User: What surface of regulatory protein GemA, from Comamonadaceae, does this minibinder cover?

Target: MATTTQTTHRNRLIKLIQVARRDLNLDEPNYRAILFTQGRNESLAAMPIDGMQKVLDYLKAQGFKVRSTKTDRKQATGKDASKVRALWLFLHELGAVRDPSEAALTAYVKRIAKVDDVQWLRSGRRVEVVIESLKKWAMRYLPAAVATLKEEVRDRYHEGLLSEEQMGCATRGFERSTQGEGFEVQWEAWENLRTAAGRPFPI

Starting binder: SSEEEEEEFRELMKEELKEFRGEFTEEYFGPPPESFLKRELEELLEAFRGGDISFEEAKEELKRIFRTIRELIRPRE

Here is the predicted structure of the unmutated complex.
């Protein structure tokens, strides 16, 4: 249970981070890297207040050096493998992938990257090819999934089922969904809207 | 931010909220989002007063808050 002061502080931090993101014109990879390295979470919607404060402090301390290169994507890591798996499970949830198993994912990775399962975990270039392929595939379904979630969130609002925190996620998801048609924008909208709907992330 | 900008921003906030309240009972239904909006506006004002965002940024965010809440609460067609 959050106090009124804590809920207000959390919402203020979210709002400031969103403004800073827009004013600094941060691209999606840099934004996500900042959330992870400073807030220890890739999702602002799920981030604790102390993490949000560290993210904001970092953005302020950089003097908003808009083109910071320190946030460039790193070589292949366990996070890249986790992202591949999250996209696979997302595609399964939407009916595009029939078999969510590791074996099926390995077969897909092998076809796309022309490697066996072990090698794609160790190569950043190979992982990026797989991630981009999955993003292109996801984009066939993601805008419709966002639209469906927006209606679900509206229904929950009208039934009085949204908490104030969920209202925040809902408004952020609605706003983000209109800010572009690319994967990063639609994925972020989807994340916020799922949180507003009370659904766990598919990881 | 200057005192003049703060006073102007407070007036803009009052105008937006007054317009929204006038619309709500006529065009929307469901639980009124009054406490959520009040909290959002308080946070926006504090960010502006604290120098964390500029006057132009605050005005743009104010517009976004009300545009987005109207979109969220709109009845299903």
């Amino acid at each position: 249970m959050a106090t009124t002061t804590q809920t207000t502080h959390r919402n203020r931090l979210i709002k400031l981070i969103q403004v800073a993101r827009r004013d600094l014109n941060l691209d999606e990879p840099n934004y996500r890297a900042i959330l992870f390295t400073q807030g220890r979470n890739e999702s602002l919607a799920a981030m604790p207040i102390d993490g949000m404060q560290k993210v904001l402090d970092y953005l302020k301390a950089q003097g908003f050096k808009v083109r910071s290169t320190k946030t460039d994507r790193k070589q292949a890591t366990g996070k890249d493998a986790s992202k591949v798996r999250a996209l696979w499970l997302f595609l399964h949830e939407l009916g595009a992938v029939r078999d969510p198993s590791e074996a099926a994912l390995t077969a897909y990775v092998k076809r796309i990257a022309k490697v066996d399962d072990v090698q794609w975990l160790r190569s950043g270039r190979r992982v990026e090819v797989v991630i981009e392929s999955l993003k292109k595939w996801a984009m066939r379904y993601l805008p419709a999934a966002v639209a469906t979630l927006k209606e679900e969130v509206r229904d929950r609002y009208h039934e009085g089922l949204l908490s104030e925190e969920q209202m925040g996620c809902a408004t952020r998801g609605f706003e983000r969904s209109t800010q572009g048609e690319g994967f990063e924008v639609q994925w972020e909208a989807w994340e916020n809207l799922r949180t507003a709907a009370g659904r766990p992330f598919p990881i | 931010s200057s005192e003049e900008e703060e006073e102007e921003f407070r007036e803009l906030m009052k105008e937006e909220l007054k317009e929204f309240r006038g619309e709500f009972t006529e065009e929307y239904f469901g639980p009124p989002p009054e406490s959520f909006l009040k909290r959002e506006l308080e946070e926006l004002l504090e960010a502006f007063r604290g120098g964390d965002i500029s006057f132009e940024e605050a005005k743009e965010e104010l517009k976004r808050i009300f545009r987005t809440i109207r979109e969220l609460i709109r009845p299903r067609e």

Expert: It covers a helical face running from target R154 to E175, with nonpolar groups flanked by charges, and reaches the target's N-terminal region. All structures and binding effects here are computed, not measured.

User: The first variant changes the binder: R to Y at position 64, I to L at 69 and L to A at 72. R64 pairs with target E175, I69 grazes M167 and T171, and L72 rests on M167, A170 and F174. Keep or toss, binding-wise?

Expert: Toss; predicted binding worsens sharply, and no reliable placement emerges. Losing the salt bridge or shrinking the leucine could each be responsible.

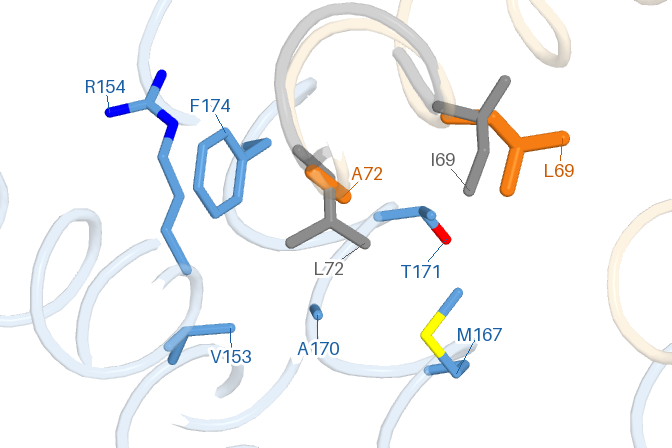
L to A at 72 and I to L at 69 near target M167, A170 and F174, with old side chains gray, new ones orange and target residues blue. Here and below, any dashes link polar atoms that lie close in one sampled model; the text counts only contacts that most of the models share.

User: Take F to H at position 36, against target M167, G168 and T171, and E to D at 71, which pairs with R154 and touches F174. Hypothetically, would these make binding worse or better?

Expert: Better, by prediction, so this becomes the current lead. H36 still meets M167 and T171. D71 keeps the old contacts and adds a salt bridge to target K150, which may explain the gain, though neither substitution is isolated.

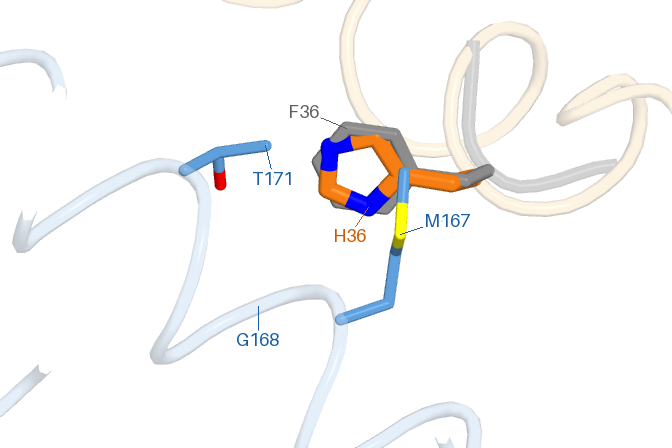
F to H at 36 beside target M167, G168 and T171.

User: In the current lead, I53 touches target I14, and T68 touches T171 and E175. Is binding worse or better with I to Q at position 53 and T to R at 68?

Expert: Far worse in the model, with no dependable pose. Arginine may be too long for threonine's space, or glutamine too polar beside I14.

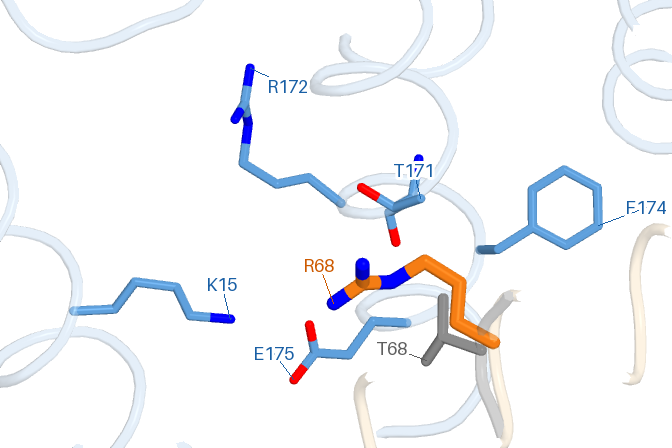
T to R at 68 near target T171, F174 and E175.

User: P to V at position 33, which skims target Y157 and M167, and L to Y at 72, on M167, A170 and F174: keep or toss?

Expert: Toss; expected binding falls steeply, and the pose is uncertain. Tyrosine may be too bulky for leucine's nonpolar site, although valine could contribute.

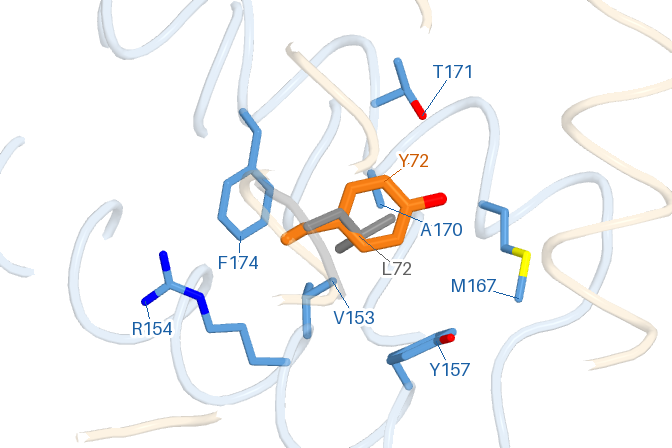
L to Y at 72 among target M167, A170 and F174.

User: Would I to V at position 53 and R to L at 74 help or hurt? I53 touches target I14; R74 lies along R154 and makes a backbone hydrogen bond to H158.

Expert: Hurt, the prediction says. Both shorter side chains only graze the target, and binder R76 loses its salt bridge to D155. Reduced reach is a plausible cause.

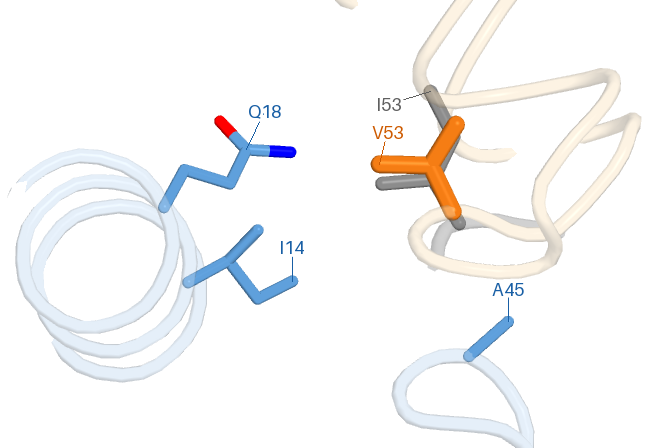
I to V at 53 near target I14, Q18 and A45.

User: Is binding worse or better with E to H at position 40, A to V at 47 and D to T at 52? E40 and A47 barely reach the target; D52 now engages its Y31, R32, L44 and A45.

Expert: Much worse, as computed. H40 skims T171, V47 and T52 hold no lasting contact, and the salt bridges from binder E57 and E61 vanish. Removing aspartate's charge probably helps unseat this end.

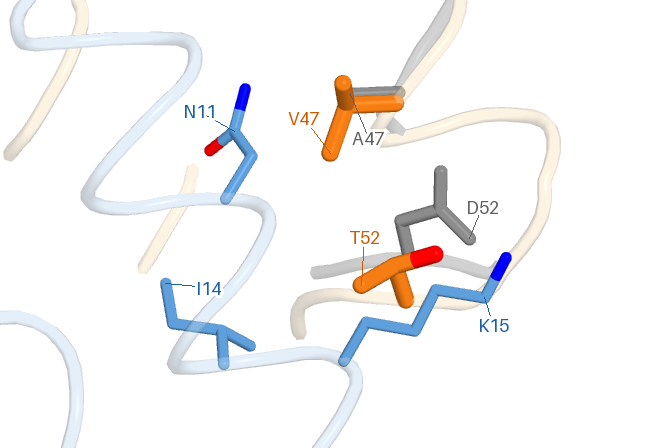
D to T at 52 and A to V at 47, with target N11, I14 and K15.

User: P to I at position 33, lightly touching target Y157 and M167, and R to H at 76, paired with D155: keep or toss?

Expert: Toss; modelled binding worsens. I33 packs more closely, but H76 offers only a hydrogen bond, and binder F29 and P31 lose backbone bonds as Y28 gains one. The missing charge pair may be the cost.

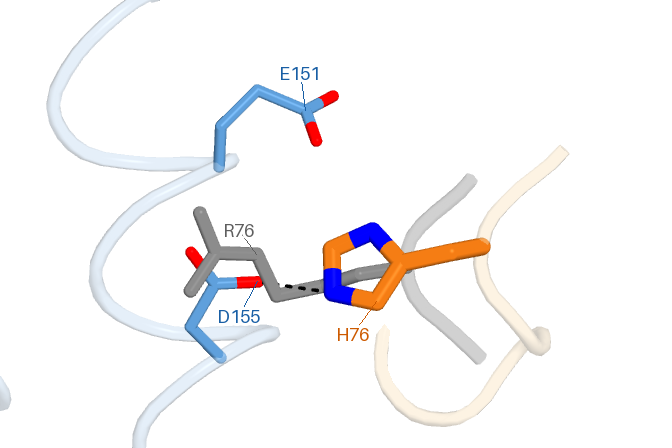
R to H at 76 beside target E151 and D155.

User: Suppose G to R at position 30, grazing target Y157 and H158, and H to Y at 36, on M167 and T171. Worse or better?

Expert: Predicted worse. R30 bonds to the H158 backbone and Y36 to T171, but binder F29 loses its bond to H158, and E61 its pairing with K15. The larger side chains may shift the binder.

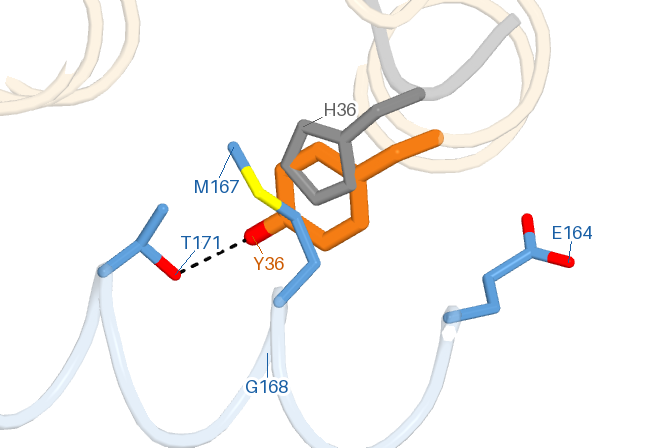
H to Y at 36 near target M167, G168 and T171.

User: Is binding worse or better with P to F at position 32, just brushing target Y157, and R to K at 74, contacting R154 and H158?

Expert: Better in the prediction, making this the current lead. F32 still only brushes Y157, and K74 stays on R154 without the H158 bond. These contacts don't explain the gain.

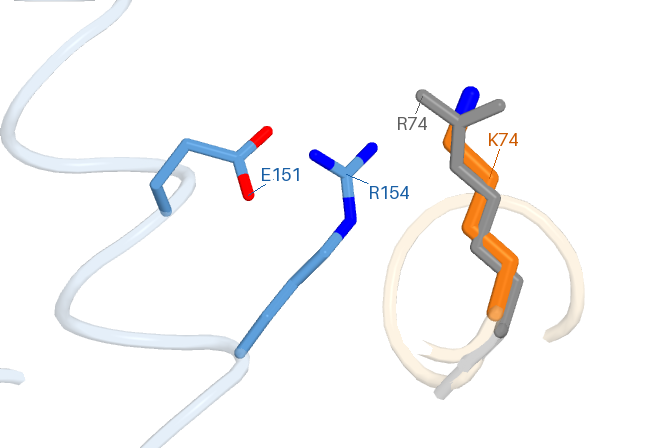
R to K at 74 near target E151 and R154.

User: P to A at position 33, skimming target Y157 and M167, and E to V at 57, paired with R10: keep or toss?

Expert: Toss; computed binding weakens. A33 settles on Y157 and nearby backbone bonds rearrange, while V57 leaves the interface. The lost salt bridge is a likely culprit.

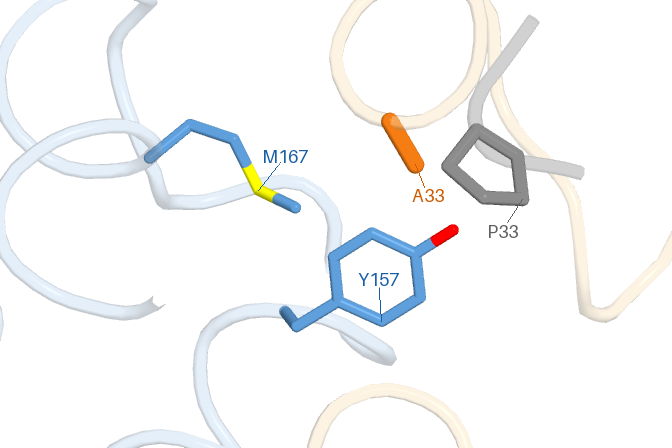
P to A at 33 beside target Y157 and M167.

User: Consider S to A at position 54, D to N at 71 and L to Q at 72. S54 grazes target A45, D71 pairs with R154, and L72 sits on M167, A170 and F174. Would binding suffer or improve?

Expert: It is expected to suffer badly, and no trustworthy pose results. Neutralizing the acid and putting a polar amide on nonpolar groups could both contribute.

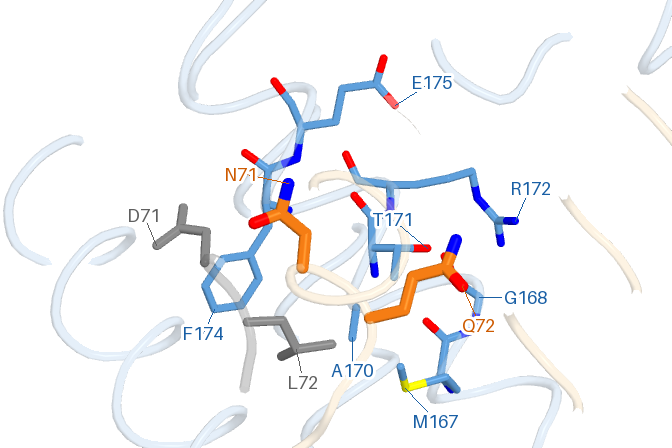
L to Q at 72 and D to N at 71 near target M167, A170 and F174.

User: Is binding worse or better with F to Q at position 32, brushing target Y157, and K to F at 74, lying along R154?

Expert: Far worse, by prediction. Q32 bonds to the backbone of target L162, but F74 hardly meets R154, and binder F29 and P31 lose their backbone bonds. As with leucine earlier, a hydrophobic residue may suit 74 poorly.

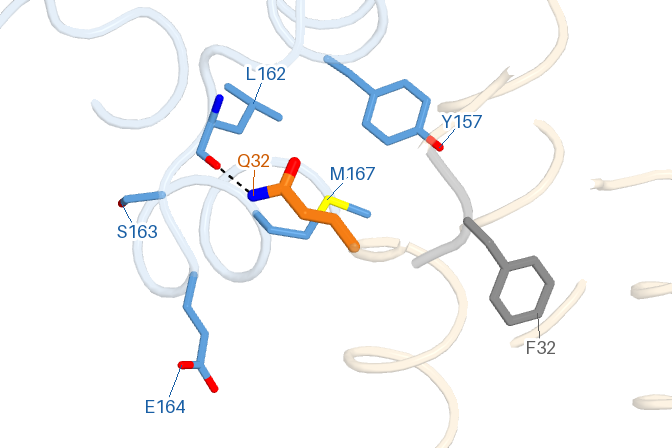
F to Q at 32 near target Y157, L162 and M167.

User: I to A at position 53, against target I14, and L to Y at 72, against M167, A170 and F174: keep or toss?

Expert: Toss; predicted binding drops steeply, with no credible placement. Tyrosine at 72 has now fared badly with different partners, suggesting a poor fit, though alanine may also forfeit the I14 contact.

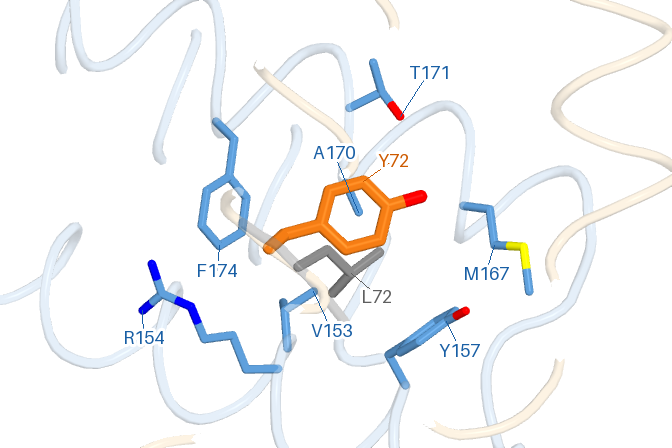
L to Y at 72 amid target Y157, M167, A170 and F174.

User: Would F to M at position 24 and F to E at 32 make binding worse or better? Both rings barely reach target Y157.

Expert: Worse, as modelled. Neither replacement keeps a steady contact. Such light contacts explain little, though the rings might support the binder's own shape.

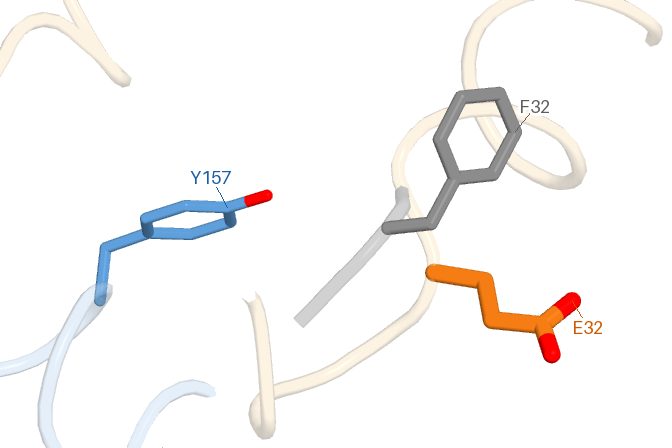
F to E at 32 near target Y157.

User: Is binding worse or better with P to A at position 33, E to D at 61 and K to R at 74? P33 skims target Y157 and M167, E61 pairs with K15, and K74 lies along R154.

Expert: Predicted better, so this is the current lead. D61 gives up the salt bridge, but A33 packs against Y157 and R74 regains the H158 bond. Binder Y28 replaces F29 and P31 in gripping Y157 and H158, and F32 reaches L162. This reseating may help, though no substitution earns sole credit.

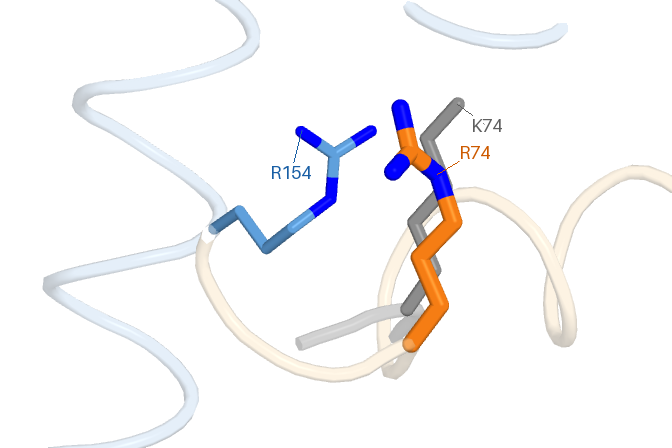
K to R at 74 beside target R154.

User: E to Q at position 5, away from the target, I to M at 69, grazing M167 and T171, and R to K at 74, contacting R154 and H158: keep or toss?

Expert: Either; predicted binding is about the same, so the current lead stands. Q5 stays clear, M69 meets M167, and K74 retains arginine's contacts, suggesting either basic residue serves.

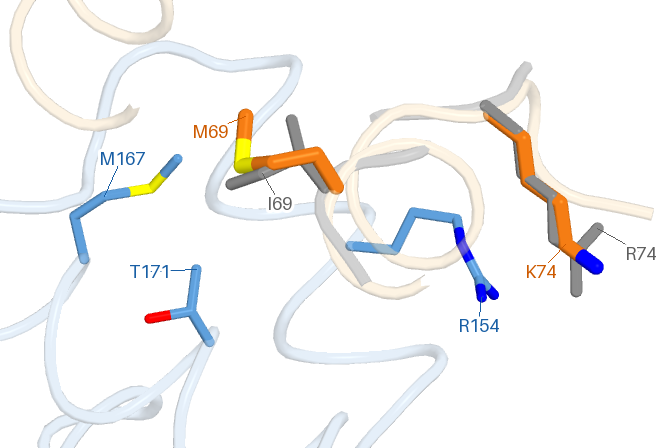
R to K at 74 and I to M at 69 near target R154, M167 and T171.

User: Which design comes out best, and what does this target want?

Expert: The best carries F32, A33, H36, D61 and D71, and its predicted binding is far better than at the start: SSEEEEEEFRELMKEELKEFRGEFTEEYFGPFAESHLKRELEELLEAFRGGDISFEEAKEDLKRIFRTIRDLIRPRE

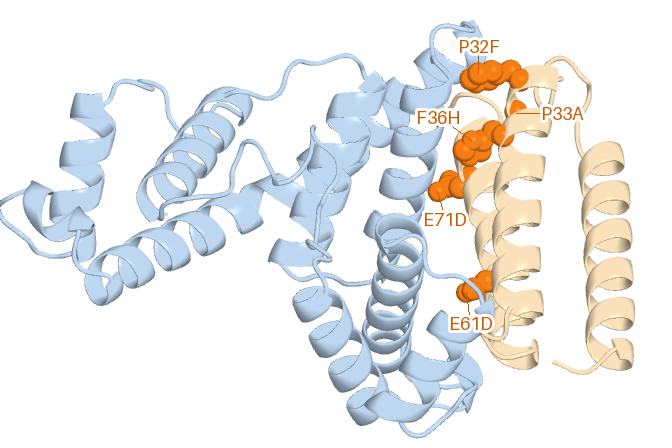
The final complex, with target pale blue, binder pale orange and side chains that differ from the start as orange spheres.

Although substitutions always came in groups, the predictions favor leucine at binder position 72, on target M167, A170 and F174, with H36 and T68 against T171. They favor phenylalanine at 32, finally packed on target L162 through E164 and M167, a small residue at 33 against Y157, and isoleucine at 53.

Around that core, they favor acids at binder 71, 57 and 52, facing target K150 and R154, R10, and Y31 and R32, respectively. Arginines at 64 and 76 pair with target E175 and D155, and 74 takes arginine or lysine despite the like charge of R154. They argue against resizing 72 or making it polar, putting a hydrophobic residue at 74, and removing those charges.